Student: What is the target, and where is its site?

Tutor: It is an Actinoplanes protein of peptidase inhibitor family I36. The site spans several strands and neighbouring loops.

Student: Here is the target sequence: MKKKILSYVGAAVIASTGVAVATASPAFAAGGCSAASNPTVQVCVNHGDDGNSTRGDFYINRTPDSSVYYYRSSFIVNNAERNLGGYVRITSTGRKCCTYIGLATLPISTKTVKTRVRIYTSTKALHMTVDSPAISVRN

And the starting 73-residue minibinder: MEERIARAKREAAKYLEGGKTPEEAIRLAERLGKEDRAEAIRHAVELAAEDPENAEYYYEQIAYFYRYLRRLQ

Co-folded model of the target and the binder:
Amino acid sequence: MKKKILSYVGAAVIASTGVAVATASPAFAAGGCSAASNPTVQVCVNHGDDGNSTRGDFYINRTPDSSVYYYRSSFIVNNAERNLGGYVRITSTGRKCCTYIGLATLPISTKTVKTRVRIYTSTKALHMTVDSPAISVRN
Amino acid sequence: MEERIARAKREAAKYLEGGKTPEEAIRLAERLGKEDRAEAIRHAVELAAEDPENAEYYYEQIAYFYRYLRRLQ
């Protein structure tokens, strides 16, 4: 037996299936991304690998042009925006990684965090704002 | 752009304990298997170079990442 693993019938109980586990929920908060159907940007949030932060990243899905020209990223802590960065030129499609906000810097009442990305035109006019799903950071 | 990146690296190095450079911090992250931290440091250097208005914030971020990595050694 390739080790008990070989015939691990693909009904891998939990995970291999993304959806088959059915235990994934918004409150499962281990991370998540905004709608994949957005043709311009998909914004994600996850726990930081240090156990004490939240990590943000996002994907630019569209070739940059005059309407998709800069981004600014931030975190939404409960309902308040924090750590809003400056304007950054978008020069290519792909993943933009990574920003972090330390949990110790958050108000003790904080329940959720989201990553926010704002996309701007070449004249720095706001084109769109996209938030990740919320991730729970405290019980 | 290359000159702005080099300047950002020199400025960021002033924020790193032990006289380290951002490249040394990136290598530490890679040795520890912390690839997203290595990318975050690279990204913060580029952000500082392209966004001088907020450069100090990015230098402090790099220093914070480095302190975390050092604790893992």
């Amino acid at each position: 037996m390739k080790k008990k693993i070989l015939s691990y019938v693909g009904a891998a109980v939990i995970a291999s299936t993304g959806v088959a586990v059915a235990t994934a929920s918004p409150a499962f908060a281990a991370g998540g991304c905004s709608a994949a159907s957005n043709p311009t940007v998909q914004v994600c949030v996850n726990h930081g690998d240090d156990g004490n932060s939240t990590r943000g990243d996002f994907y630019i899905n569209r070739t940059p042009d005059s309407s998709v020209y800069y981004y600014r990223s931030s975190f939404i802590v409960n309902n308040a925006e924090r750590n809003l960065g400056g304007y950054v030129r978008i020069t290519s499609t792909g993943r933009k990684c990574c920003t972090y906000i330390g949990l110790a810097t958050l108000p003790i009442s904080t329940k959720t965090v989201k990553t926010r990305v704002r996309i701007y035109t070449s004249t720095k006019a706001l084109h769109m704002t996209v938030d990740s799903p919320a991730i729970s950071v405290r019980n | 752009m290359e000159e702005r990146i080099a300047r950002a690296k020199r400025e960021a190095a002033k924020y790193l304990e032990g006289g380290k450079t951002p490249e040394e911090a990136i290598r530490l992250a890679e040795r520890l298997g912390k690839e997203d931290r290595a990318e975050a440091i690279r990204h913060a250097v580029e952000l500082a170079a392209e966004d001088p208005e907020n450069a100090e914030y990015y230098y402090e971020q790099i220093a914070y990442f480095y302190r975390y990595l050092r604790r893992l050694q």

Tutor: All structures and outcomes here are model predictions, untested by experiment. Each candidate adds substitutions to the incumbent, the best binder so far, and is compared with it.

Student: What does K34Y/R37K do?

Tutor: It scores below the starting design. The binder's loop residue K34 forms a salt bridge with target D49, while R37, on helix 3, bridges to D49 and D50 and lies against Y100. Tyrosine removes a charge and lysine offers fewer hydrogen bonds, but the variant cannot be placed reliably, so its contacts are unknown.

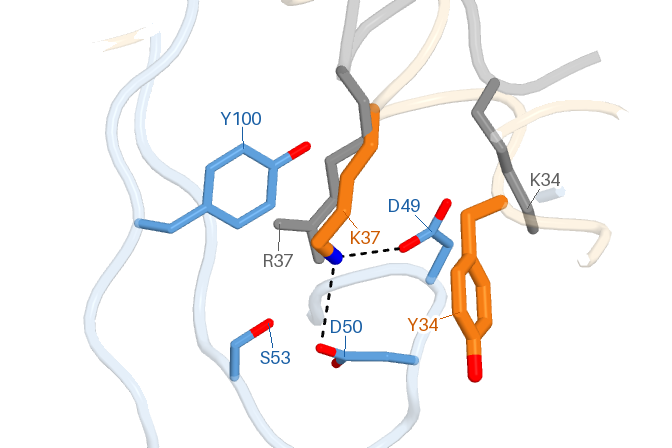
K34Y/R37K near target D49, D50 and Y100, with old side chains gray, new ones orange and target residues blue. In every panel, a dashed line is a polar contact in that particular model; the description keeps to bonds found in a majority of the models.

Student: And R37L/Y68M?

Tutor: That is a predicted loss, with an uncertain pose. Leucine cannot form R37's salt bridges, and methionine replaces a helix 4 ring resting against target D50. Either could be responsible.

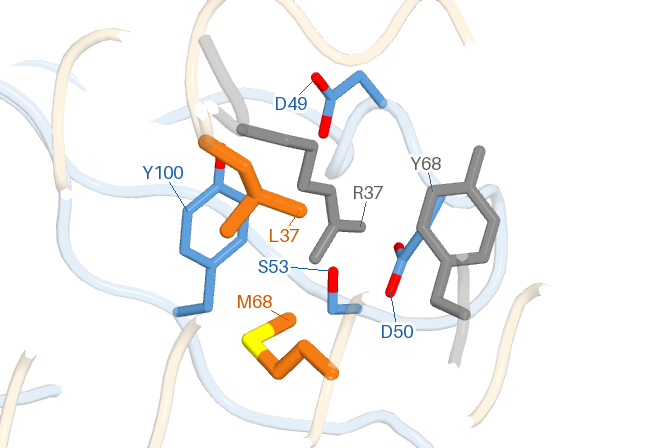
R37L/Y68M beside target D49, D50 and Y100.

Student: What about E39D/A40L, on helix 3?

Tutor: It comes out far behind in the prediction, without a dependable pose. Binder E39 touches target C97, and A40 sits against C98. Leucine may be too bulky there, or aspartate too short.

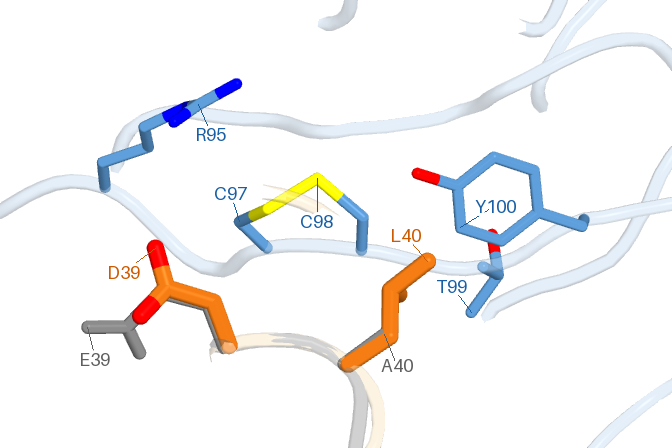
E39D/A40L laid onto the earlier pose, near target C97 and C98.

Student: Q61N, on helix 4?

Tutor: It is predicted to impair binding. Q61 only grazes target Y100, and the shorter asparagine yields no trustworthy placement. So faint a contact hardly explains the loss.

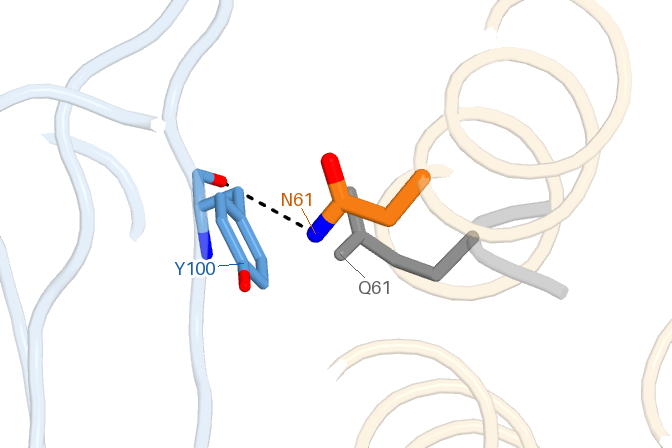
Q61N beside target Y100.

Student: How does L47I fare?

Tutor: It scores above the starting design and becomes the incumbent. Both side chains meet target V88 from helix 3, a nonpolar pairing. Isoleucine's branching might fit better, though the contacts show no difference.

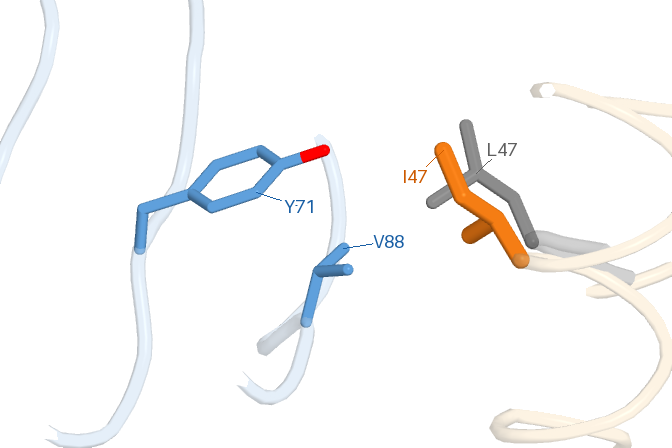
L47I near target Y71 and V88.

Student: What happens with E39L/Q61D/Y68N?

Tutor: A large predicted loss, with the pose unresolved. The incumbent's E39 touches target C97, Q61 brushes Y100, and Y68 covers D49 and D50. Losing that ring or adding a charge near Y100 could hurt, but the effects are inseparable.

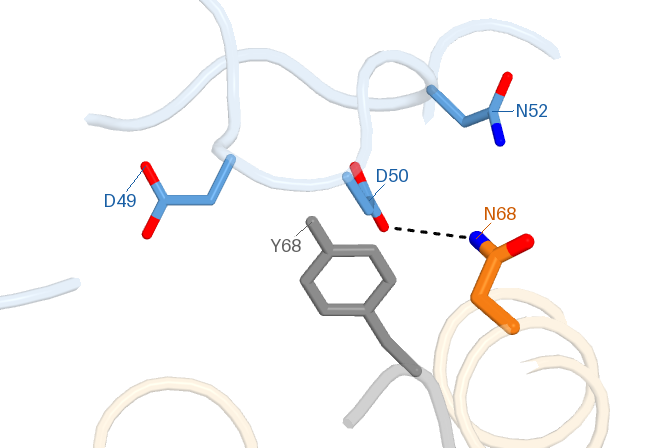
Y68N near target D49, D50 and N52.

Student: And R37G/E39N?

Tutor: It scores far below the incumbent and has no reliable placement. Glycine removes the side chain reaching target D49, D50 and Y100, and may loosen helix 3. Asparagine also shortens the residue facing C97.

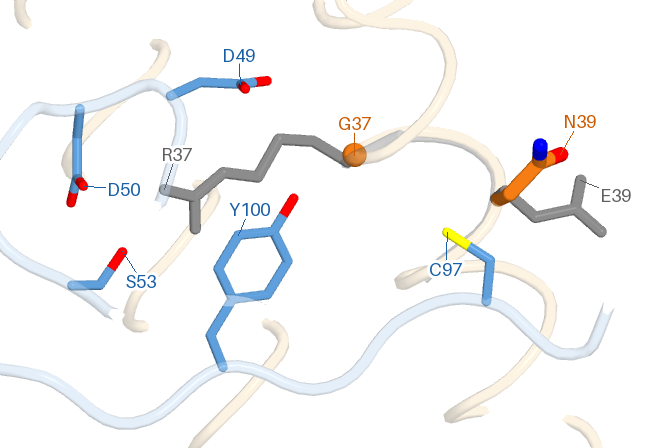
R37G/E39N near target D49, D50, C97 and Y100.

Student: What of D36W/R37E/H43M, all on helix 3?

Tutor: It is predicted to bind much more weakly, in no clear orientation. Binder D36 pairs with target R55 and R95 and rests against C97 and C98, while H43 hydrogen-bonds to Y71 and the C97 backbone. Tryptophan and methionine probably forfeit those polar links, and E37 would bring negative charge toward the target's aspartates.

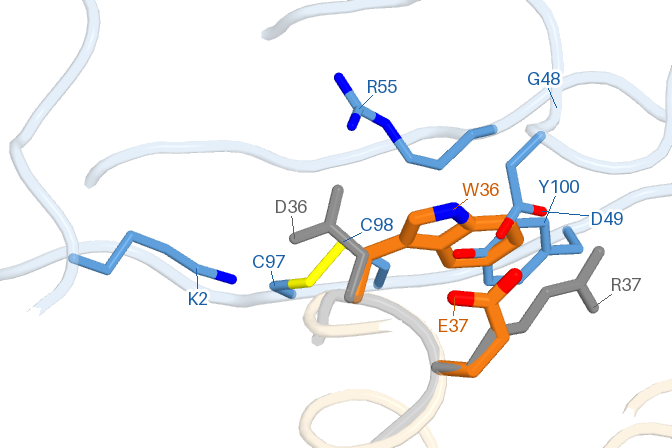
D36W/R37E laid onto the earlier pose, near target D49, R55, C97 and C98.

Student: D36I/A40V?

Tutor: This falls far behind in the prediction, its pose uncertain. Isoleucine cannot balance target R55 and R95, and valine may crowd C98. Both also favor helices less than alanine does.

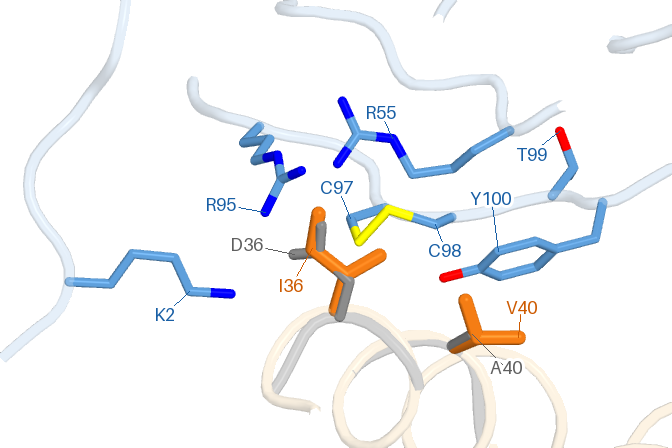
D36I/A40V laid onto the earlier pose, near target R55, R95 and C98.

Student: What does R37K do alone?

Tutor: It brings a large predicted loss and no credible pose, so positive charge appears insufficient. Arginine's broad, flat tip may be needed to span target D49 and D50 beside Y100. The contacts don't explain the smaller loss when K34Y accompanies it in the starting design.

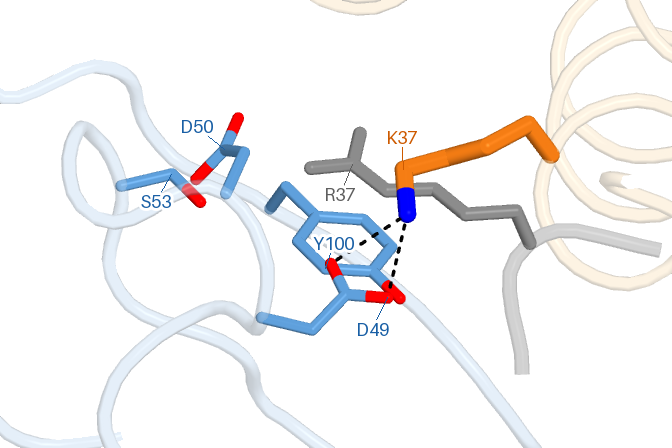
R37K beside target D49, D50 and Y100.

Student: And R37D/D51E?

Tutor: It is predicted to impair binding severely, leaving the placement in doubt. Aspartate at 37 would likely repel target D49 and D50. The binder's loop residue D51 only skims G86 in the incumbent, and the effect of lengthening it is unknown.

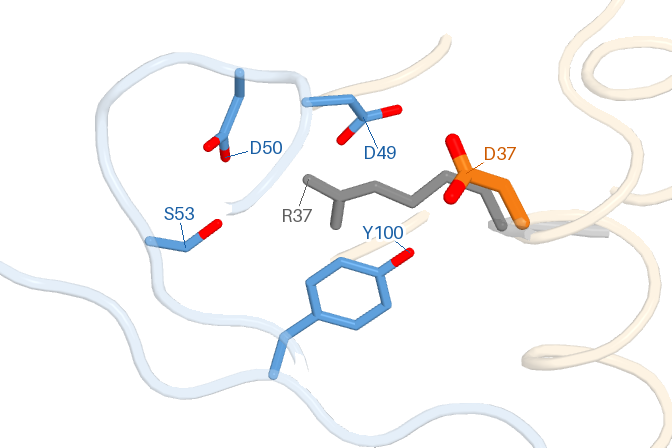
R37D laid onto the earlier pose, near target D49, D50 and Y100.

Student: How about K34A/D36E/E39I?

Tutor: It scores far below the incumbent, with no settled pose. Alanine gives up the bridge to target D49, and isoleucine alters the surface facing C97. E36 keeps its charge but may be too long to sit between R55 and R95.

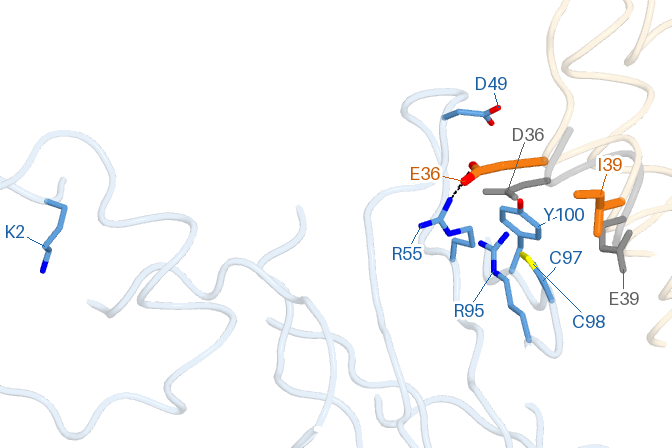
D36E/E39I near target R55, R95, C97 and C98.

Student: What about A25V/Y57F/F65N?

Tutor: A large predicted gain makes it the incumbent. On helix 4, Y57 only brushes target N83, whereas F57 nestles against N83, G85 and T99, perhaps because losing the hydroxyl lets the ring settle closer. N65 retains F65's contact with Y100, and position 25, on helix 2, has no lasting target contact either way.

Student: Does anything else shift?

Tutor: Binder D51 gains a hydrogen bond to the target's Y87 backbone, N54 meets G86, and Q61 reaches T99, while H43 no longer lies closely against C97. No single substitution can take the credit.

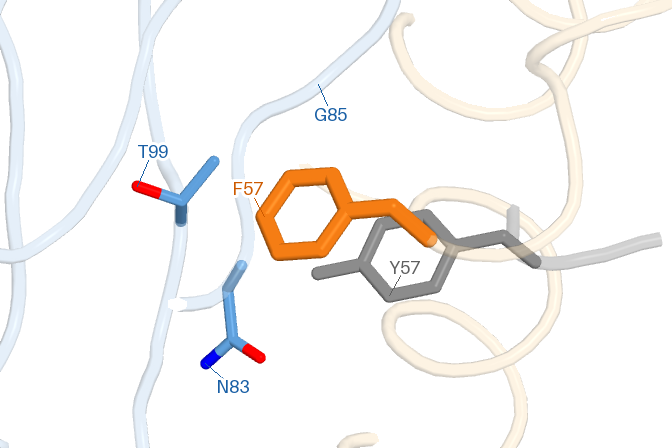
Y57F beside target N83, G85 and T99.

Student: And H43N/I47L?

Tutor: It comes out ahead in the prediction and is carried forward. N43 preserves histidine's hydrogen bond to the target's C97 backbone, and the restored leucine still meets V88. Binder A40 now touches Y100, D51 switches its backbone partner from Y87 to G86, and the N54–G86 and F57–G85 contacts go. The smaller asparagine may let helix 3 reseat, and isoleucine's earlier advantage may depend on context.

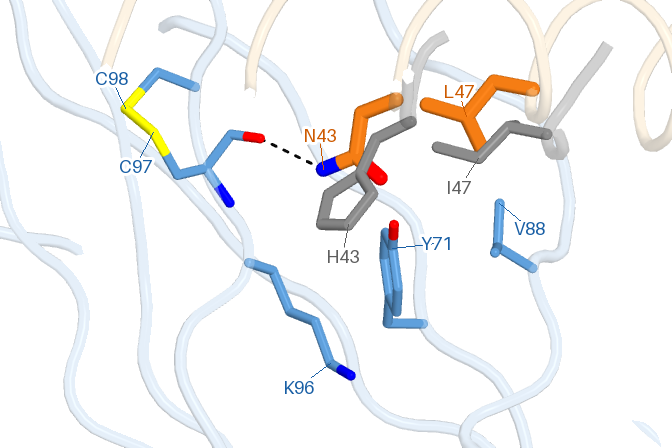
H43N/I47L near target Y71, V88 and C97.

Student: What does E50V/E56R/Y64F give?

Tutor: It is predicted to bind more tightly and takes over as incumbent. Binder E50 rests against target V88 and hydrogen-bonds to the R89 backbone, whereas V50 only grazes V88. On helix 4, position 56 has no persistent contact before or after. F64 keeps tyrosine's contacts with S53, Y100 and G102 but loses its hydrogen bonds to D50 and the N52 backbone. Those bonds seem dispensable here, and the contacts leave the gain unexplained.

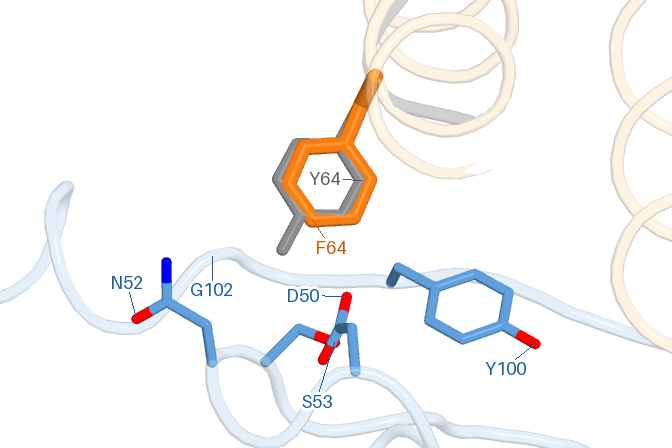
Y64F near target D50, N52, S53, Y100 and G102.

Student: And D36N/R37E/A40M?

Tutor: It scores far below the incumbent and adopts a different pose. N36 touches target R95 but loses the salt bridges to it and R55. E37 leaves D49, D50 and Y100, making a backbone-to-backbone hydrogen bond with C97. M40 lies along K96, C97 and C98, whereas alanine meets C98 and Y100. Lost charge pairing and added bulk plausibly displace the helix.

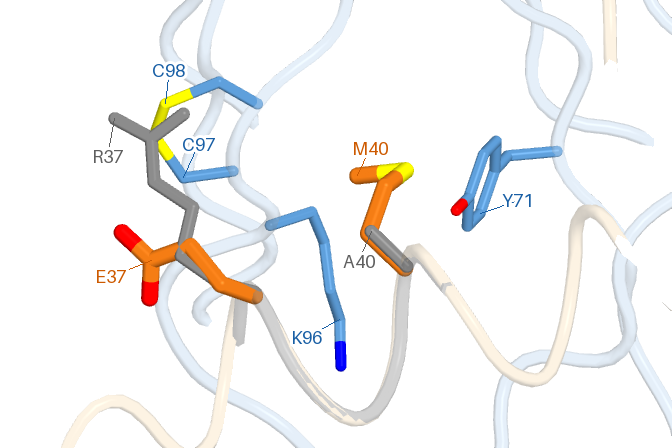
R37E/A40M near target K96, C97 and C98, with the old binder laid onto the new pose.

Student: Which design is best overall?

Tutor: The one carrying A25V/H43N/E50V/E56R/Y57F/Y64F/F65N. It scores far above the start, with a confidently predicted interface.

Its sequence is: MEERIARAKREAAKYLEGGKTPEEVIRLAERLGKEDRAEAIRNAVELAAVDPENARFYYEQIAFNYRYLRRLQ

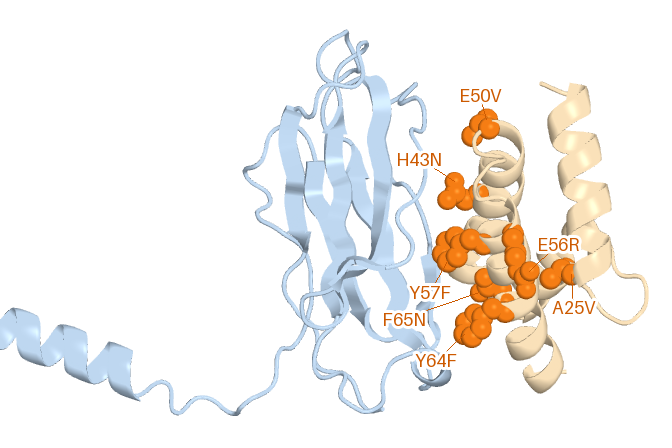
The final complex, with the target pale blue, the binder pale orange and side chains differing from the start as orange spheres.

Student: So what does this target want from a binder?

Tutor: The predictions favor matched charges: binder R37 for target D49 and D50, supported by K34, and D36 for R55 and R95. They also favor a small A40 against C98 and Y100, E39 and a compact polar residue at 43 beside C97, leucine or isoleucine at 47 against V88, and D51 at the G86 backbone.

On helix 4, the best design places phenylalanine at 57 against target N83 and T99, and at 64 against S53, Y100 and G102. Q61 hydrogen-bonds to the Y100 backbone, N65 touches Y100, and Y68 covers D49 and D50.

The predictions argue against replacing R37, even with lysine, or shortening Q61 to asparagine. Changing D36 or enlarging A40 also looks unwise, though those substitutions only appear in combination with others.